# Substitutions in a minibinder against a Leptospira DUF4124 protein

Target, a DUF4124 domain-containing protein from Leptospira (possibly one domain of it): MHLTRGIFLFFLGFAATTYLSAEPTTYQYLDGNGNRFLVSGDSKKTIQYIPITAEQSSSGTYSGGDPVTKIINEKEYSVLADYFNKALDQKKIRIQNRVKGSGFVSVQGKKKQGYILDGSSVEKKELESYLFFLIGRIQ

Starting binder: DEEEDLESPEGFLLLFHRMYTRMRNNNEPYRAIVRKAKELFKEHKKKYGKGDDEEDEEFQNVARQLQELLQQLEELEEEEE

Backbone model:
């Protein structure tokens, strides 16, 4: 009797876990100053800007400004995802070391990739520009 | 994506970004970019700002964002000059 009840509870756990197993796509961008963007592809599309503070910066005086969290519409997300995927797919712009002006781009979800991108590359510049643009900043 | 987004207020934000990116890649001065941005803002207001729905939340959100971006461009223009 107890063994059968234990199996039943185990199967209920499986069903709940299976129902919650989907992992949404999350994009991340870290600029050369240490400012971070997180973009969620969940049911509500969001962009989160997590700036470096002066205390965290190597100079002790640089700040990335105020944090931002906002919902973006489906068109904005689609364009942003295209920028991310173009940047992730371009092997020729990958570099080995974080240098001033470089950017770190990554994706997590069904695949997990991350690369440091050359700061002069068009793909990095356009992605970074659009990310800041979406939070109301010209860079 | 597709240019059909020029049929909506939020499509002007994408158009603005594409204009900005193109002009910066061509090393155009900020004064030229400000001029184009002002033209784009006028067109947005002309197309969406005079109808019965000018109080539309989407129009107001886009207009506010364009204004904020334009202000920043004007500051860059001043620094350039």
């Amino acid at each position: 009797m107890h063994l059968t009840r234990g199996i039943f509870l185990f199967f209920l756990g499986f069903a709940a876990t299976t129902y919650l197993s989907a992992e949404p796509t999350t994009y991340q961008y870290l600029d050369g100053n240490g400012n971070r963007f997180l973009v969620s592809g969940d049911s509500k599309k969001t962009i989160q800007y997590i700036p470096i503070t002066a205390e965290q910066s190597s100079s002790g005086t640089y700040s990335g400004g105020d944090p931002v969290t906002k919902i973006i519409n489906e068109k904005e997300y689609s364009v942003l995802a295209d920028y991310f995927n173009k940047a992730l797919d371009q092997k020729k712009i990958r570099i080995q070391n974080r240098v001033k002006g470089s950017g770190f781009v990554s994706v997590q979800g069904k695949k997990k990739q991350g690369y440091i991108l050359d700061g002069s590359s068009v793909e990095k510049k356009e992605l970074e520009s659009y990310l800041f643009f979406l939070i109301g900043r010209i860079q | 994506d597709e240019e059909e987004d020029l049929e909506s207020p939020e499509g002007f934000l994408l158009l603005f970004h594409r204009m900005y990116t193109r002009m910066r890649n061509n090393n155009e001065p900020y004064r030229a970019i400000v001029r184009k941005a002002k033209e784009l803002f006028k067109e947005h207001k002309k197309k969406y700002g005079k109808g019965d729905d000018e109080e539309d939340e989407e129009f107001q959100n886009v207009a506010r964002q364009l204004q904020e971006l334009l202000q920043q461009l004007e500051e860059l223009e001043e620094e350039e000059e």

All structures and binding outcomes here are computed predictions, not measurements.

## F16L

Q: What does F16L do to the starting binder, our first reference?

A: It is predicted to boost binding, and the mutant becomes the reference. In helix 1, leucine packs against target F133 as phenylalanine did. Binder E10 now reaches target N73 and E76, and binder H17 gains a hydrogen bond to target Y83, so the smaller side chain may let the helix settle more closely.

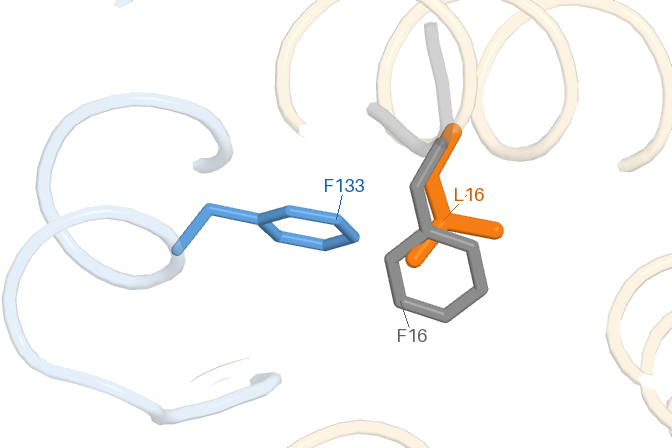
F16L beside target F133, with the old side chain gray, the new one orange and target residues blue. Throughout, dashed lines are the polar contacts of just the one model drawn; only those that persist from model to model count as bonds in the text.

## H17Y+N25Y+Q72M

Q: How does H17Y+N25Y+Q72M compare with the reference?

A: It is a far poorer predicted binder, with no reliable placement on the target, and is dropped. In the reference, binder H17 hydrogen-bonds to target Y83, S129 and the Y130 backbone, while N25 only grazes target E126. Binder Q72, in helix 3, bonds to the backbone of target G136 and I138. Tyrosine may be too bulky at 17, and methionine cannot replace glutamine's amide, but neither effect is isolated.

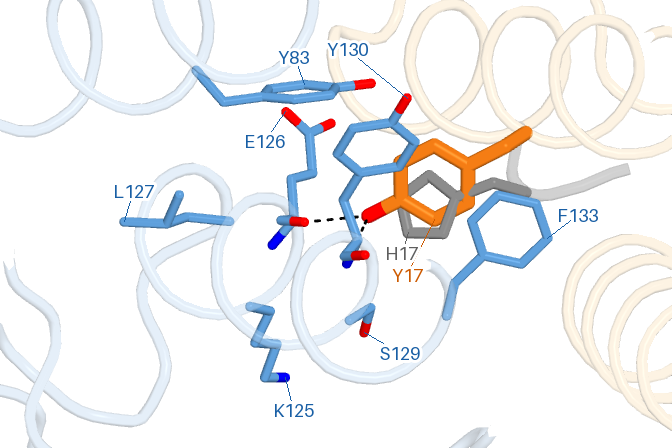
H17Y among target residues including Y83, E126, S129, Y130 and F133.

## E10Q+L13M+L73Q

Q: What follows from E10Q+L13M+L73Q?

A: The trio is predicted to be severely damaging, leaving the binding position uncertain, so the reference stays. Binder E10 had hydrogen-bonded to target N73, L13 had brushed target F133 and L134, and L73 had rested against target I138. Putting a polar amide beside that hydrophobic isoleucine is one plausible cost among the three changes.

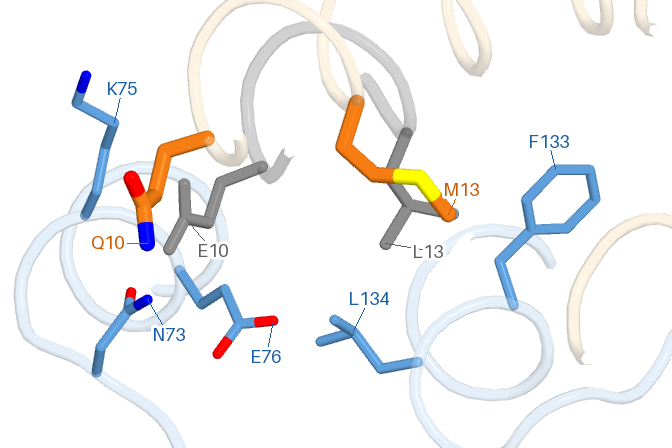
E10Q and L13M, laid onto the earlier design's pose, with target N73, K75, E76, F133 and L134.

## S8D+L14I+L69F

Q: How does the binder fare with S8D+L14I+L69F?

A: This mutant is a better predicted binder and becomes the reference. Loop residue S8 had no lasting contact, whereas D8 forms a salt bridge with target K75. Binder L14 met target V79, and I14 extends that packing to K75, E76 and Y130. In helix 3, F69 keeps target F133 and I138 but leaves G136 and R137.

Hydrogen bonds from binder H17 to target Y83 and binder Q65 to the target F133 backbone disappear. The new charge pairing and broader packing may outweigh these losses, though the credit belongs to the set.

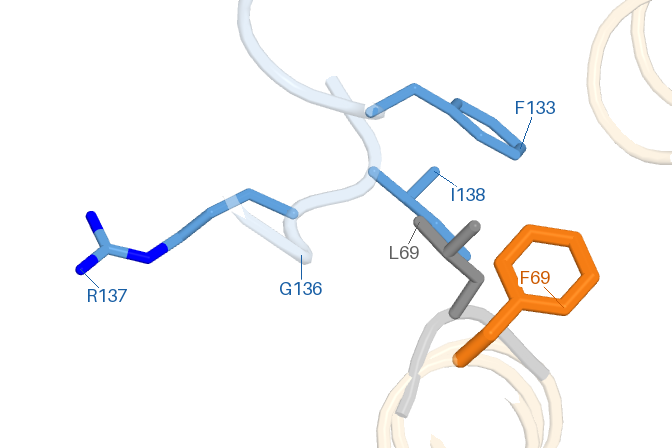
L69F with target F133, G136, R137 and I138.

## D8W+L16F+Q72Y

Q: What is the effect of D8W+L16F+Q72Y?

A: It is predicted to diminish binding sharply and is set aside, with no dependable model of the complex. Tryptophan cannot keep binder D8's salt bridge to target K75, and L16F undoes the earlier substitution beside target F133. Tyrosine replaces the glutamine that bonded to the backbone of target G136 and I138. Any of these could contribute.

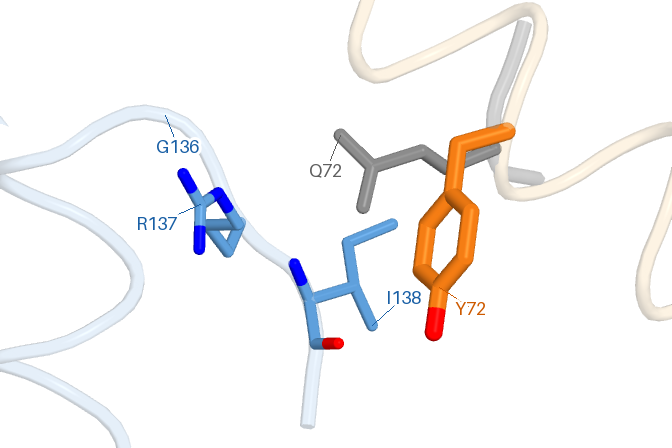
Q72Y, laid onto the earlier design's pose, with target G136, R137 and I138.

## Y20I+T21L+L76K

Q: Where does Y20I+T21L+L76K leave the design?

A: The combination is predicted to be advantageous and is carried forward. Binder Y20 lay against target F133 and I138, which the smaller I20 only skims. T21 had no persistent partner in the reference, but L21 packs on target E126, presumably along the carbon part of its side chain. In helix 3, K76 retains leucine's contact with target I138, as lysine's long hydrocarbon stem allows.

Binder F69 also picks up target R137, while binder D8 and I14 stop packing on target K75 and Y130, respectively. Which substitution drives the gain is unresolved.

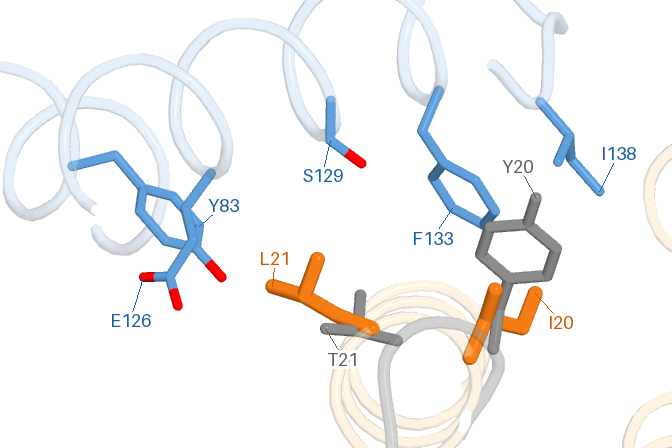
Y20I and T21L with target Y83, E126, S129, F133 and I138.

## L6Y+I14M

Q: What happens with L6Y+I14M?

A: Predicted binding falls steeply, no trustworthy arrangement emerges, and the pair is discarded. Loop residue L6 had little contact with target K75, whereas binder I14 was seated against target K75, E76 and V79. Flexible methionine may fill that site less well than compact, branched isoleucine, although the added tyrosine could also be responsible.

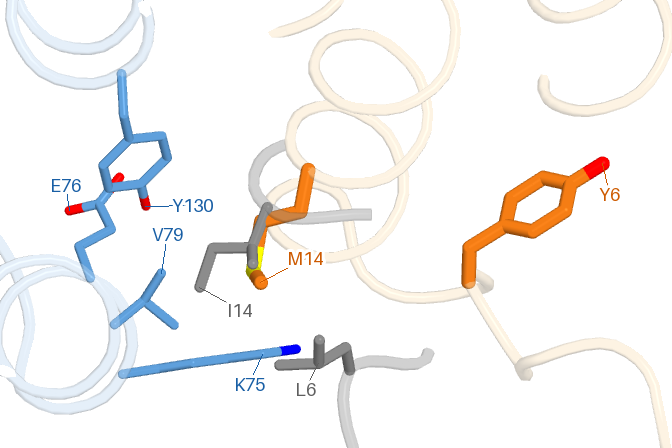
I14M and L6Y with target K75, E76, V79 and Y130.

## N27G

Q: What does N27G do on its own?

A: It is predicted to be highly damaging and is not kept. Neither residue makes a sustained target contact from this binder loop, so the contacts offer no explanation. Glycine might loosen the connection between helices 1 and 2, but that is conjecture.

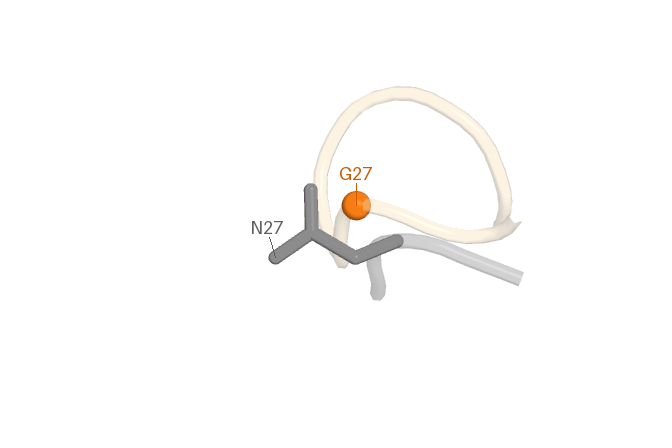
N27G, with no target residue close enough to be drawn.

## Y30S+Q72F+K76L

Q: How does Y30S+Q72F+K76L measure up?

A: It is a much poorer predicted binder whose placement is unresolved, so the reference holds. Binder Y30, in helix 2, had lightly touched target Q139, and K76L restores the original leucine at a position facing target I138. Phenylalanine at 72 has no side-chain group to continue glutamine's hydrogen bonds with the target backbone. That loss is a reasonable suspect, but again it comes with other changes.

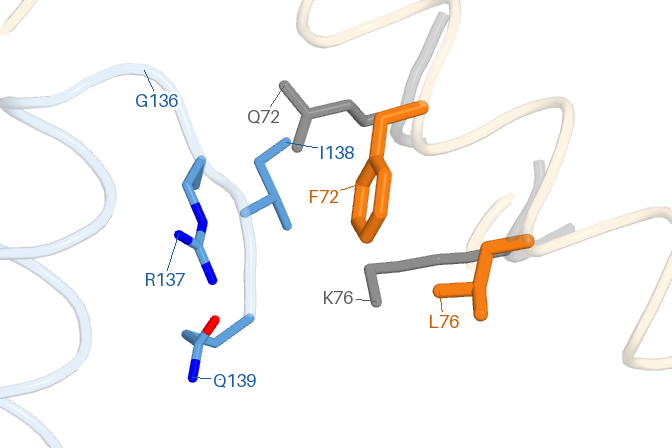
Q72F and K76L, laid onto the earlier design's pose, with target G136, R137, I138 and Q139.

## R24K

Q: What comes of R24K?

A: It is predicted to diminish binding, and arginine stays. In helix 1, R24 has no regular target partner, while K24 hydrogen-bonds to the backbone of target Q139. The contacts do not account for the decline, and they show that an extra hydrogen bond need not improve a design.

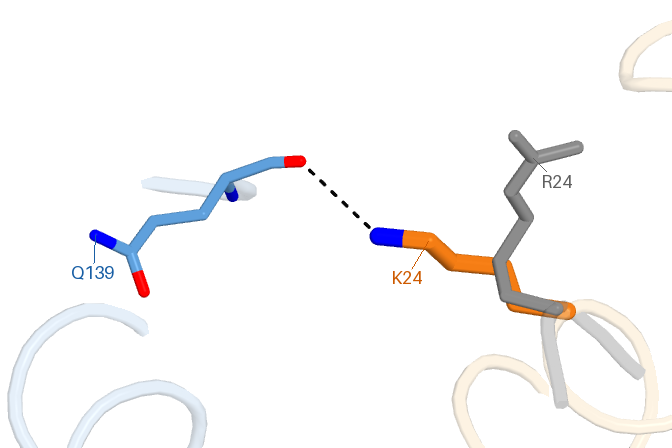
R24K with target Q139.

## E10T+E68N

Q: How does E10T+E68N affect the design?

A: The pair is predicted to boost binding and enters the reference. Binder E10 made a backbone hydrogen bond with target N73; T10 also bonds to N73 and packs against target K75 and E76. In helix 3, E68 had no stable contact, but N68 hydrogen-bonds to the backbone of target G136.

Threonine removes a negative charge near target E76, and asparagine's amide can donate a hydrogen bond where glutamate cannot. Either may help offset the loss of binder D5's backbone bond to target K75 and binder I14's packing on target E76.

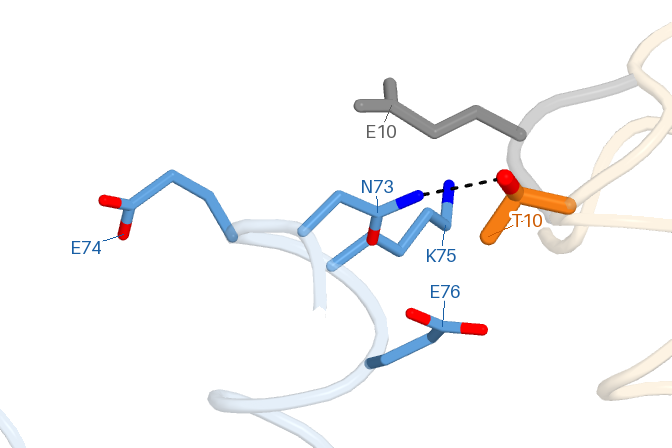
E10T with target N73, E74, K75 and E76.

## L13F+A37S

Q: What is the result of L13F+A37S?

A: The pair is predicted to be tolerated, with no clear gain, and is not adopted. Binder F13 packs against target F133, which leucine scarcely reached. Position 37, in helix 2, has no consistent target contact as alanine or serine. There seems to be room for a ring at 13, without evident reward in this pairing.

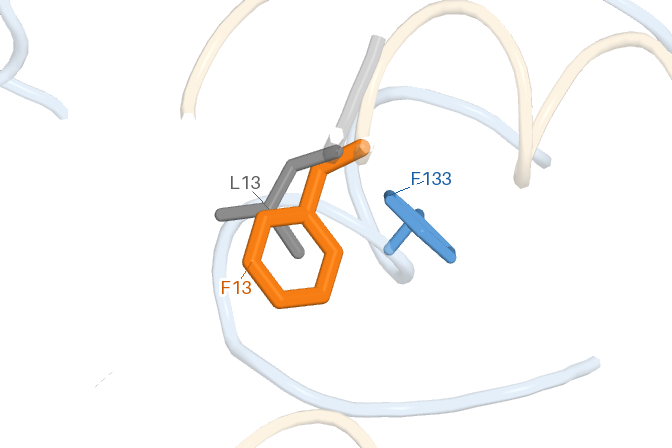
L13F with target F133.

## E4Y+L13V+R18T

Q: What does E4Y+L13V+R18T bring?

A: It is predicted to diminish binding greatly, gives no convincing complex, and is rejected. Tyrosine removes the charge behind loop residue E4's salt bridge to target K75. Binder L13 had only glancing contact with target F133, as had R18 with target V79 and Y83. Their β-branched replacements generally suit helices less well, so a destabilized helix 1 is another possible cause.

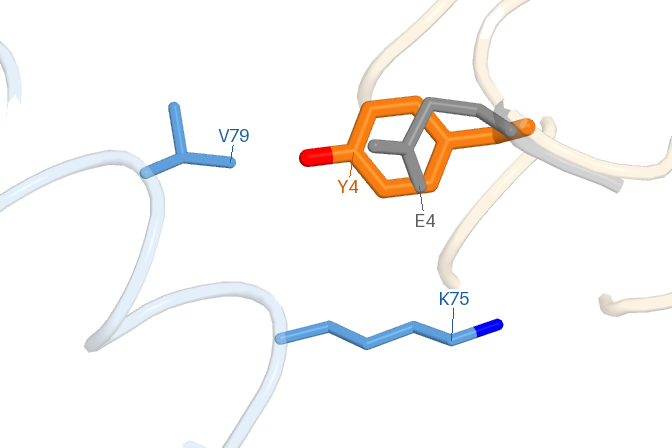
E4Y with target K75 and V79.

## R24K+Q65K

Q: How does R24K+Q65K perform?

A: Predicted binding is about unchanged, and the reference remains. Binder K24 again bonds to the backbone of target Q139. In helix 3, Q65 had no lasting contact, while K65 brings a positive charge near target K70, also positive. The contacts do not explain why this pair is neutral when R24K alone was unfavorable, and the reference has changed in between.

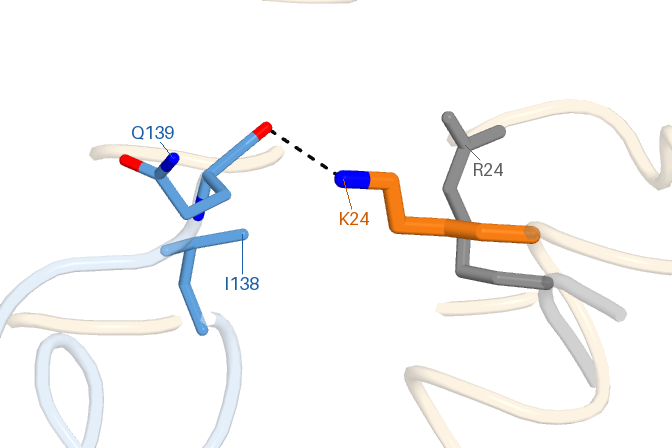
R24K with target I138 and Q139.

## E28K

Q: What does the charge reversal E28K do?

A: It is predicted to be tolerated, without enough benefit to be retained. Neither side chain engages the target steadily from this binder loop, which may be why the charge matters little.

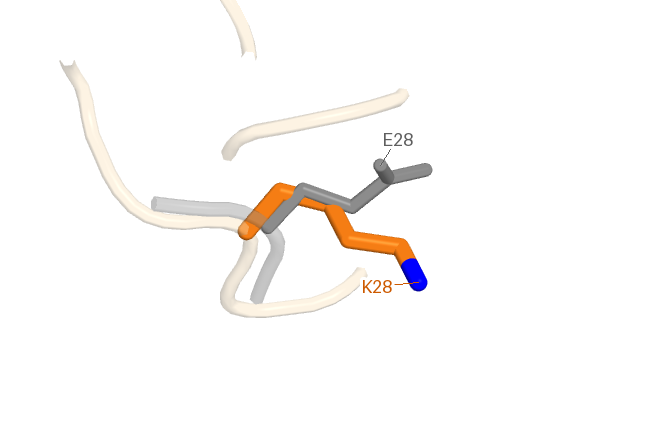
E28K, with no target residue close enough to be drawn.

## E4D

Q: What is the outcome of E4D?

A: The mutant is an about equally good predicted binder, and E4 stays. The shorter aspartate keeps the negative charge but loses the salt bridge to target K75. That particular bridge therefore appears dispensable, and its loss alone is unlikely to explain the result for E4Y+L13V+R18T.

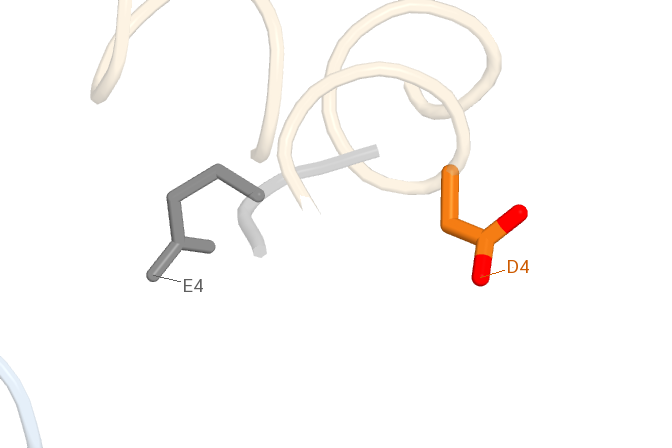
E4D, with the old binder laid onto the new pose and no target residue close enough to be drawn.

## The resulting design

The best design overall carries S8D+E10T+L14I+F16L+Y20I+T21L+E68N+L69F+L76K. It is a far better predicted binder than the start, and its interface is modelled with confidence.

Final binder: DEEEDLEDPTGFLILLHRMILRMRNNNEPYRAIVRKAKELFKEHKKKYGKGDDEEDEEFQNVARQLQNFLQQLEEKEEEEE

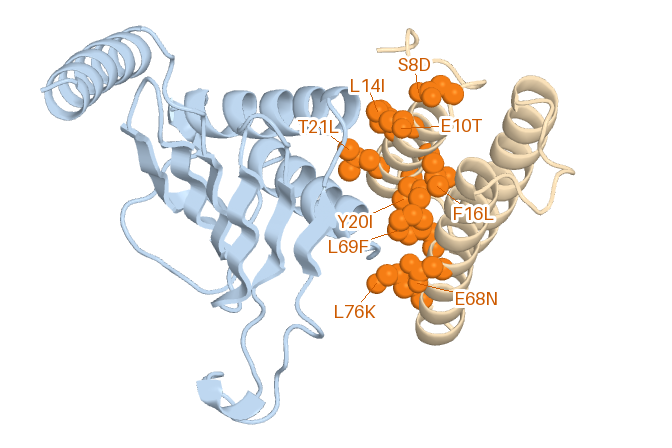
The whole final complex, with the target pale blue, the binder pale orange and side chains that differ from the start as orange spheres.

## What this target wants from a binder

Along binder helix 1, the predictions favor a small polar T10 at target N73, and aliphatic side chains for packing: I14 against target K75 and V79, L16 against F133, and L21 against E126. Among them, binder H17 hydrogen-bonds to target S129 and packs on Y130 and F133.

In helix 3, they favor an aromatic F69 across target F133 and G136 to I138, with the amides of binder N68 and Q72 bonding to that loop's backbone. Binder K76 suits the same region, lying along target I138 and bonding to the Q139 backbone.

The predictions argue against glycine at binder position 27, phenylalanine at 16 and, less consistently, lysine at 24. They also suggest caution in replacing binder H17 or Q72 with aromatic or hydrophobic residues, or making L73 polar. Those changes were tried only in combination, as were most of the favored ones, so their individual effects remain inferences.